A lone glutamate sits in a strand at the heart of this site, the only acidic side chain among neighbors that are mostly greasy: phenylalanines, leucines, valines, prolines. A binder that covers the surface must satisfy that one negative charge while also matching the hydrophobic ground around it. The target is a DUF302 domain-containing protein from the Terrabacteria group. The binder is a minibinder of 63 residues, with two helices that face the target. All structures and binding effects described here were computed, not measured in an experiment.

Target sequence: MQFDYTVSTQKPFAEAVEAVQAALTDSGFRVQFVHDVQETLAEKGFEREPLTIIETCNAKHAHAVLAADPKIALMLPCPVVVYEQNGERFISTLKPSVIGDFYPEADIADAAAAVEKVLVAVIETAR

Starting binder sequence: SLREEYMQEAIDFKEEAQKLLEEAEELEKEGSEEAEEERREKLNEASMNLAMSRFYFILAAQQ

In silico complex, binder last:
Amino acid sequence: MQFDYTVSTQKPFAEAVEAVQAALTDSGFRVQFVHDVQETLAEKGFEREPLTIIETCNAKHAHAVLAADPKIALMLPCPVVVYEQNGERFISTLKPSVIGDFYPEADIADAAAAVEKVLVAVIETAR
Amino acid sequence: SLREEYMQEAIDFKEEAQKLLEEAEELEKEGSEEAEEERREKLNEASMNLAMSRFYFILAAQQ
């Protein structure tokens, strides 16, 4: 099961992070927190290539999926990650449709697909 | 079952993240430089717990 939607980008890392934030804001999401994971791990003595998690929310989308089943909160909000691997740079998100596969009885497929469509458009705009 | 075990891990990490986010919100009200640094640490820790929660959720979904 492929749980992610991932694209490559030619933008410099900082520009990709900013483009994602702008695209999220334009789509009605609020950027709650931007976490520089490389820095956090470096403080603990671990090395890795740059990776930043953009934690975001949209109350309207969250309300729609939580109304179907509160356990969906485990997957919300779906983060957007900008990361480098072997010198290549990527923008990735977790697909909300994975929730529908895990909880078919929750009948959340339509709400999850709507959120996923917006997140895919955000990523395609920011790439 | 392994699925149930992974789901419980996802729940535990999510609950810890929510606790940390609530603590960060309270620290925002204090406004001191020390409170702001502690707030940022809480947010970073919450972010890592959210990542772990999502990881275990996906593992459970793969069972």

The glutamate is E55 of the target. In the starting model, R54 on the binder's second helix formed a salt bridge with it. The same helix laid L43, N44, S47 and M48 along the target's F33, H35 and V37, and placed F57, I58 and A61 near L74, M75, F102, Y103 and F3. The first helix contributed R3 and M7 against F102, and I11 and K14 against L74. This starting design was the first template. Each candidate below changed the current template, and its mutation was carried forward only if the candidate replaced that template.

## Candidate 1: S47->L

This mutation exchanged a small polar residue in the middle of helix 2 for a larger hydrophobic one. In the template, the binder's S47 rested against the target's F33 and H35 and hydrogen-bonded to H35. The change was predicted to be severely damaging, so the template stayed as it was. The model gave no trustworthy placement for the new complex, which means that no contacts can be assigned to L47. A likely reason is that leucine cannot make the hydrogen bond that serine offered to H35.

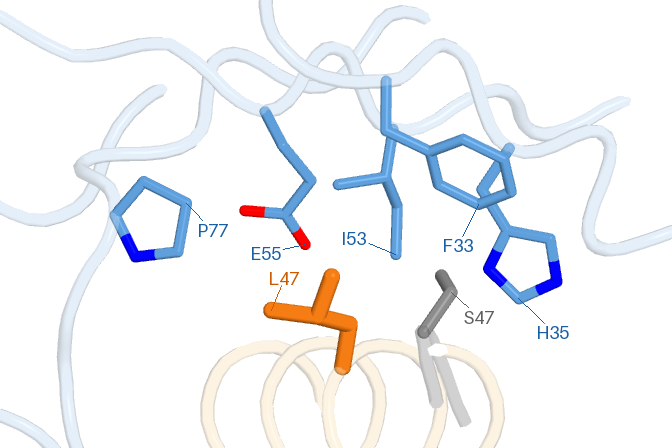
Close-up of S47->L, with the old side chain in gray, the new one in orange and the target's F33, H35, I53, E55 and P77 in blue. These views use one predicted model apiece and draw its polar contacts as dashes; the discussion ignores those that don't recur across predictions.

## Candidate 2: R54->M

Here the long, positively charged arginine opposite E55 became a long, uncharged methionine. The binder's R54 had formed the salt bridge with E55, hydrogen-bonded to the backbone of P77, and lain against P79 and L94. Its replacement was predicted to be strongly harmful, and the template was kept. Again the model could not place the complex reliably. Methionine keeps much of the length but none of the charge, so the unpaired E55 probably accounts for much of the loss.

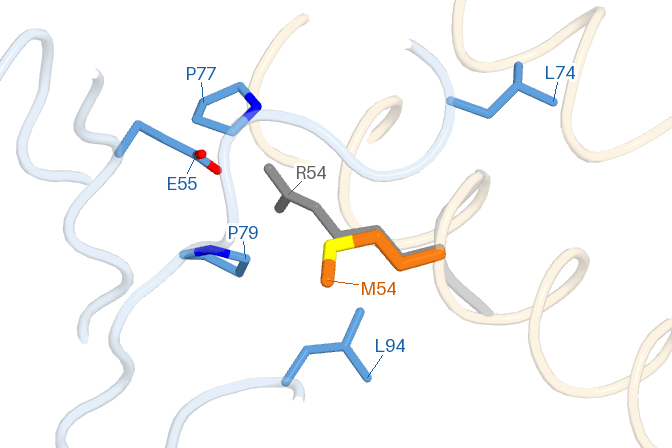
Close-up of R54->M, laid onto the earlier design's pose, with the target's E55, L74, P77, P79 and L94.

## Candidate 3: I58->T

I58 lies toward the end of helix 2, where it touched F3, a phenylalanine in a target loop. The mutation put a smaller, more polar threonine in its place. This candidate was predicted to be harmful, though not as drastically as the two before it, and the template did not change. T58 held no lasting contact with the target. The loss of hydrophobic surface facing F3 is the probable cause.

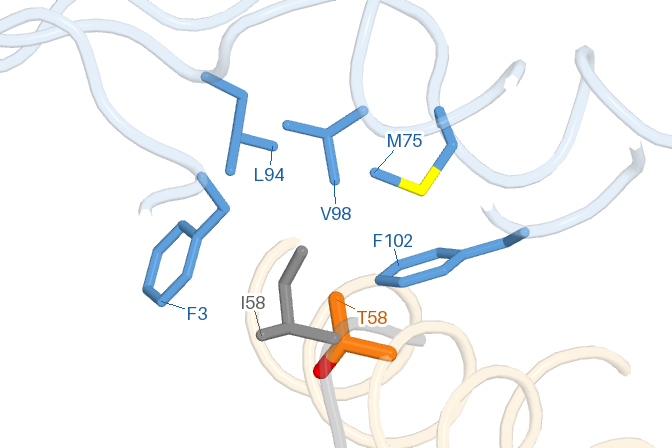
Close-up of I58->T, with the target's F3, M75, L94, V98 and F102.

## Candidate 4: M48->F

The next mutation replaced a flexible hydrophobic side chain on helix 2 with an aromatic one. M48 had been in contact with the target's H35 and V37. Phenylalanine here was predicted to be advantageous, and the candidate became the new template, so F48 was present in every later design. F48 kept both earlier contacts and added T40 and L41 on the neighboring target helix. Nearby, the binder's N44 gained a hydrogen bond to T40. The broader hydrophobic contact of the ring may explain the predicted gain.

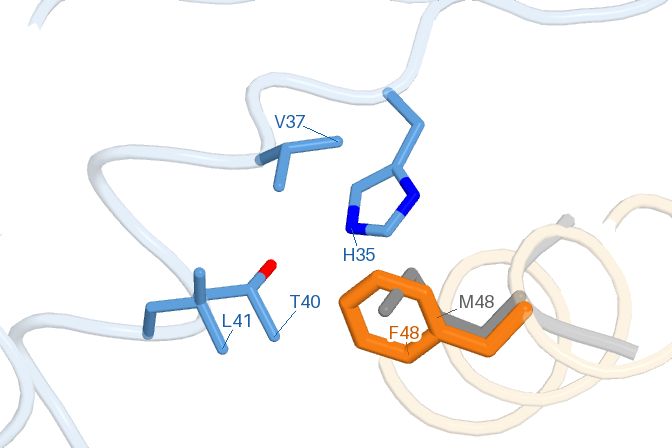
Close-up of M48->F, with the target's H35, V37, T40 and L41.

## Candidate 5: R54->K

This mutation returned to the position facing E55, this time keeping the positive charge but changing arginine to lysine. In the template, R54 still formed the salt bridge with E55, the hydrogen bond to the backbone of P77, and the contacts with P79 and L94. Even this conservative exchange was predicted to be severely harmful, and the template with F48 was retained. K54 preserved the hydrogen bond to P77 and the contacts with P79 and L94, and even added M75, but its salt bridge with E55 was gone. Taken with the methionine result, this suggests that pairing with E55 matters more than length or charge alone.

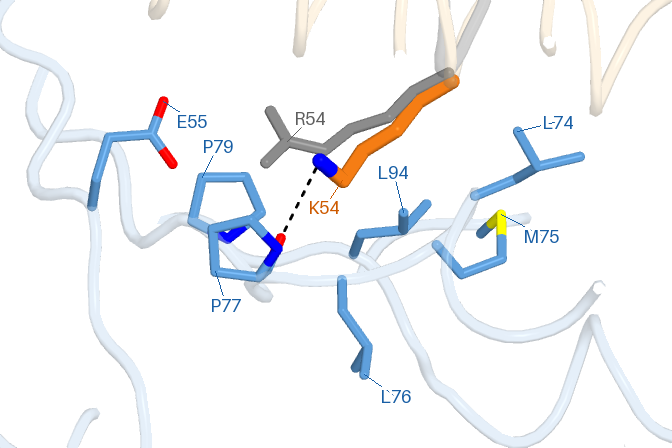
Close-up of R54->K, with the target's E55, L74, M75, L76, P77, P79 and L94.

## Candidate 6: Q62->I

Q62 is the second-to-last residue of the binder and came only marginally close to the target's M1. The mutation made it a hydrophobic isoleucine. It was predicted to be damaging, and the template was unchanged. Yet the model showed I62 resting against F102, while R54 gained a contact with M75. The listed contacts therefore do not explain the result; they only warn that an added hydrophobic contact does not guarantee a better prediction.

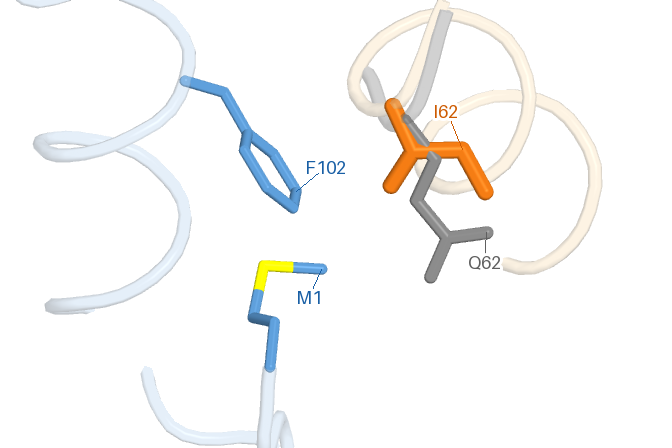
Close-up of Q62->I, with the target's M1 and F102.

## Candidate 7: R40->H

Near the start of helix 2, the binder's R40 made a faint approach to V34 in a target strand. The mutation substituted histidine, which is shorter. The change was predicted to be harmful, so R40 remained in the template. H40 had no sustained contact with the target, and its shorter reach offers a plausible reason.

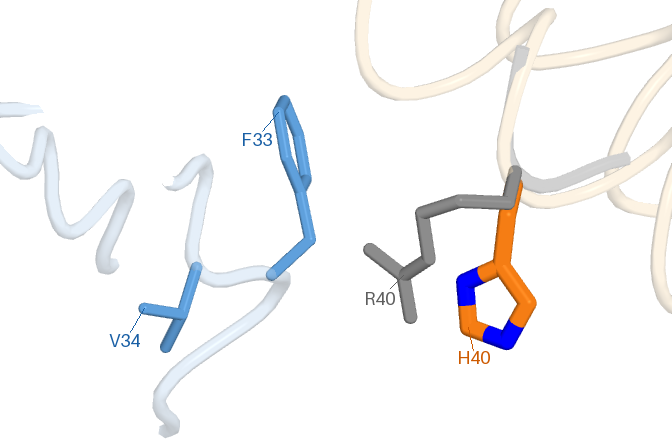
Close-up of R40->H, with the target's F33 and V34.

## Candidate 8: L21->F

L21 belongs to helix 1 and lay against the target's F33. This mutation enlarged it to phenylalanine, which at first glance might seem a good partner for another aromatic residue. It was predicted to be damaging, and the template kept its leucine. F21 did not maintain the contact with F33. Its greater bulk was perhaps poorly accommodated at this spot.

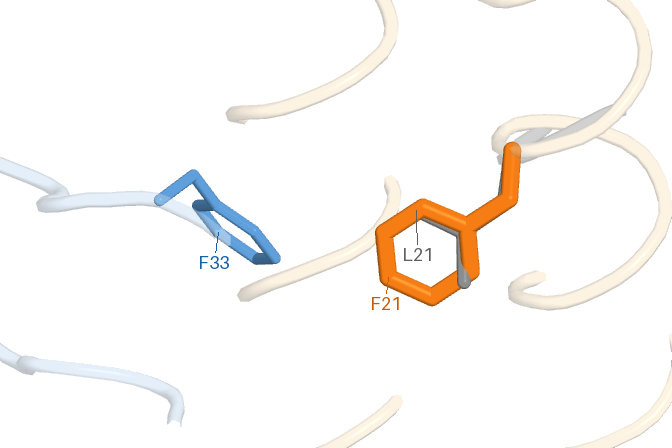
Close-up of L21->F, with the target's F33.

## Candidate 9: S47->L

The first mutation was tried again, now in a template that carried F48 next door. S47 still touched F33 and H35 and still hydrogen-bonded to H35. The new setting did not rescue it: leucine was once more predicted to be strongly damaging, and S47 stayed. As before, there was no dependable model from which to read new contacts. The repeat fits the earlier inference that a polar partner for H35 is valuable here.

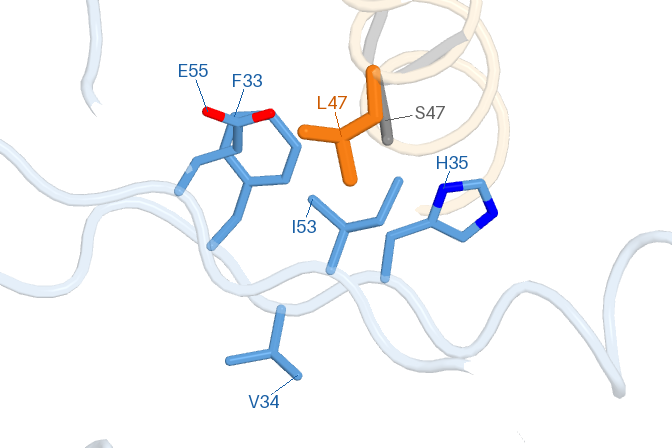
Close-up of S47->L, laid onto the earlier design's pose, with the target's F33, V34, H35, I53 and E55.

## Candidate 10: K14->F

On helix 1, the binder's K14 did two jobs. Its side chain hydrogen-bonded to the backbone of the target's A73 and L76, and its carbon chain lay along L74. The mutation brought in phenylalanine, which is hydrophobic and uncharged. This was predicted to be severely harmful, and the template went forward with K14. No reliable placement emerged for the altered complex. Phenylalanine could in principle still touch L74, but its side chain cannot form the hydrogen bonds, which is the likely difficulty.

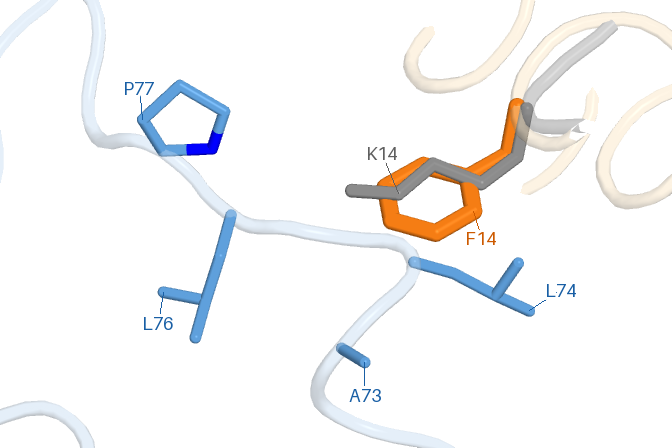
Close-up of K14->F, laid onto the earlier design's pose, with the target's A73, L74, L76 and P77.

## Candidate 11: A61->V

A61, near the end of helix 2, sat against F102 on a target helix. Valine made the side chain slightly larger while keeping it hydrophobic. The mutation was predicted to be harmful, and the template held on to alanine. V61 still touched F102, so the contact list gives no clear reason for the loss.

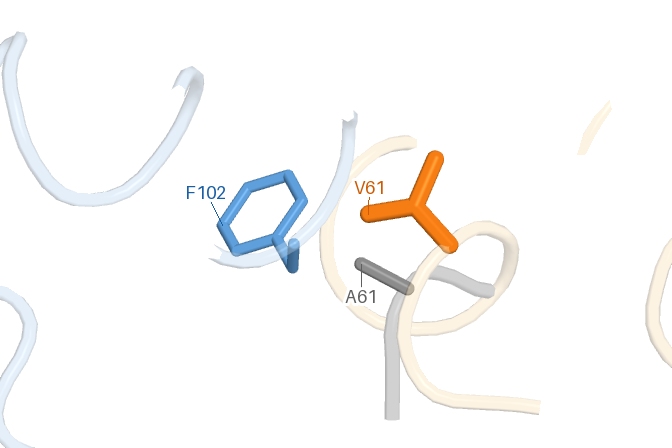
Close-up of A61->V, with the target's F102.

## Candidate 12: I11->K

This mutation placed a positive charge where a hydrophobic side chain had been. The binder's I11, on helix 1, had rested against the target's L74. Lysine was predicted to be strongly damaging there, and the template was not replaced. The model found no convincing arrangement for the complex. Lysine's charge is probably a poor match for the hydrophobic L74, even though K14, one turn along, makes good use of nearby backbone groups.

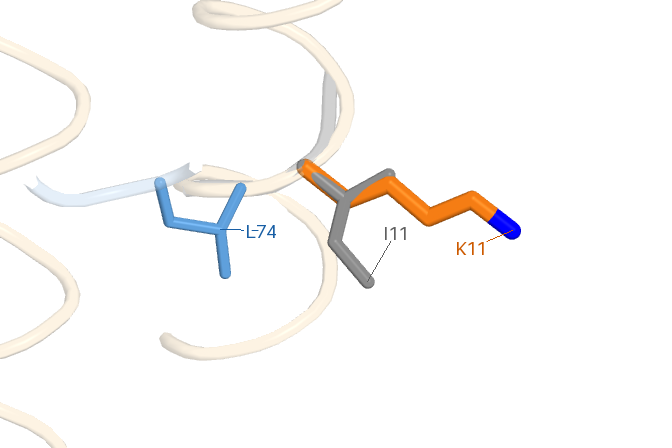
Close-up of I11->K, laid onto the earlier design's pose, with the target's L74.

## Candidate 13: A10->Y

A10 neighbors I11 on helix 1 and only grazed L74. The mutation introduced tyrosine, a large aromatic residue with a polar hydroxyl group. It was predicted to be harmful, so the template kept A10. On paper the new residue looked productive: Y10 lay against L74 and hydrogen-bonded to its backbone, and K14 also gained a hydrogen bond there. However, I11 lost its own contact with L74. The large ring may have taken that place at the expense of its neighbor.

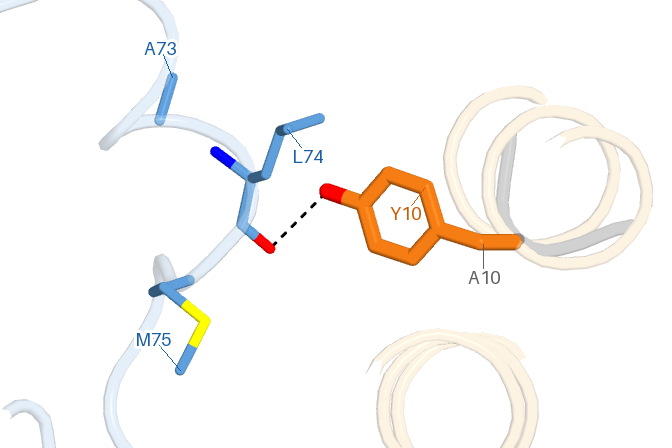
Close-up of A10->Y, with the target's A73, L74 and M75.

## Candidate 14: A10->L

The same alanine, with its slight approach to L74, was next changed to leucine, which is hydrophobic like tyrosine's ring but smaller and without the hydroxyl group. This version was predicted to be helpful, and it became the new template, now carrying L10 as well as F48. L10 touched both L74 and M75, while A61 and Q62 gained contacts with F3. F57 gave up its contact with L74. Unlike tyrosine, leucine added hydrophobic contact without costing I11 its hold on L74, a plausible reason for the different predictions.

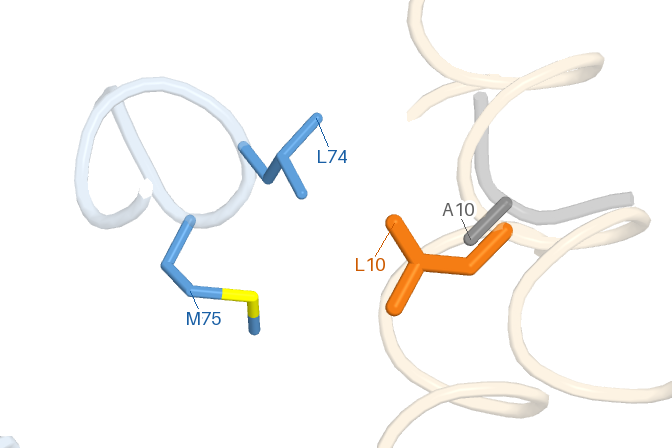
Close-up of A10->L, with the target's L74 and M75.

## Candidate 15: S53->V

S53 sits beside R54 on helix 2 but had no steady contact with the target. The mutation exchanged this small polar residue for a hydrophobic valine. It was predicted to be advantageous, and the template moved on with V53 added to L10 and F48. The visible change was modest: V53 came just within reach of L74 and M75, and L50 lost a contact with E55. Valine's hydrophobic character suits those two neighbors, but such slight contacts explain the gain only tentatively.

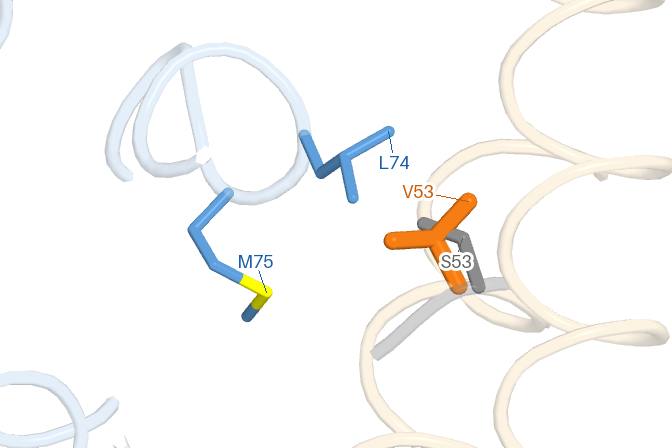
Close-up of S53->V, with the target's L74 and M75.

## Candidate 16: E4->D

The last mutation shortened an acidic side chain near the start of helix 1. E4 had no steady contact with the target. Aspartate was predicted to be neutral, tolerated without a meaningful gain or loss, and the template was left alone. D4 made no steady contact either. Both residues carry the same negative charge, and neither takes part in the modelled interface, so a small effect is unsurprising.

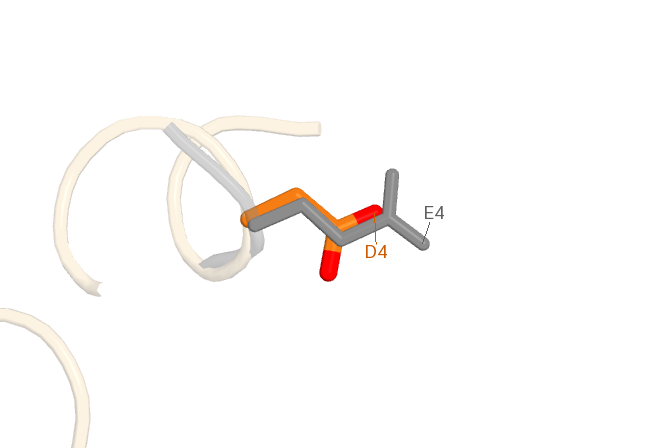
Close-up of E4->D, where no target residue is close enough to be drawn.

## The final design

The best design was therefore the template from candidate 15, which differs from the start by M48->F, A10->L and S53->V. Overall, it was predicted to be far better than the starting design, and its interface was modelled with confidence.

Final binder sequence: SLREEYMQELIDFKEEAQKLLEEAEELEKEGSEEAEEERREKLNEASFNLAMVRFYFILAAQQ

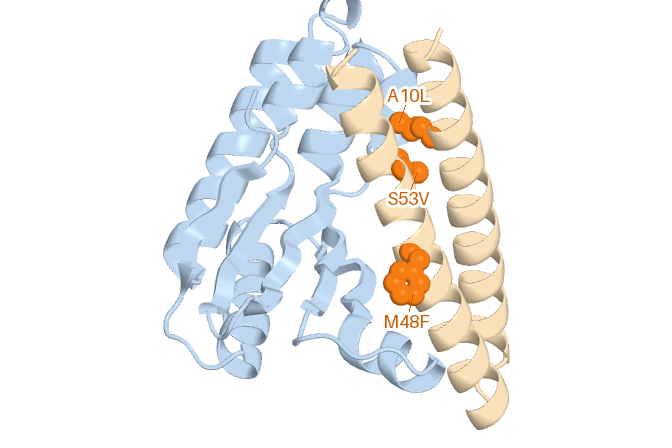
The whole final complex, with the target in pale blue, the binder in pale orange, and the side chains that differ from the start shown as orange spheres.

## What this target wants from a binder

The predictions favor a binder that is hydrophobic across most of its face but keeps a few polar groups exactly where the target calls for them. The clearest of these is R54. It pairs with E55, and neither an uncharged residue of similar length nor lysine was an adequate predicted substitute. S47 should stay small and polar beside H35, since leucine was predicted to fail in both templates. K14 should keep a side chain that can hydrogen-bond to the backbone of A73 and L76; phenylalanine was not accepted there.

Around these anchors, size and shape matter as much as greasiness. Position 48 favors phenylalanine, which spreads over H35, V37, T40 and L41. Position 10 favors leucine against L74, whereas tyrosine was predicted to be too costly. I11 should remain hydrophobic against L74, and I58 against F3. Valine at position 53 is favored, although its contacts are too slight to say firmly why.

More bulk is not always better. L21 suits F33 better than phenylalanine does, and A61 is preferred over valine beside F102. Q62 is preferred over isoleucine, for reasons the contacts leave open. R40 is best kept near V34, where histidine lost touch. Position 4, away from the interface, appears free to vary at least between the two acidic residues. The things to avoid are a charge facing L74 from position 11, a hydrophobic replacement for a working polar contact, and the assumption that every added contact will improve predicted binding.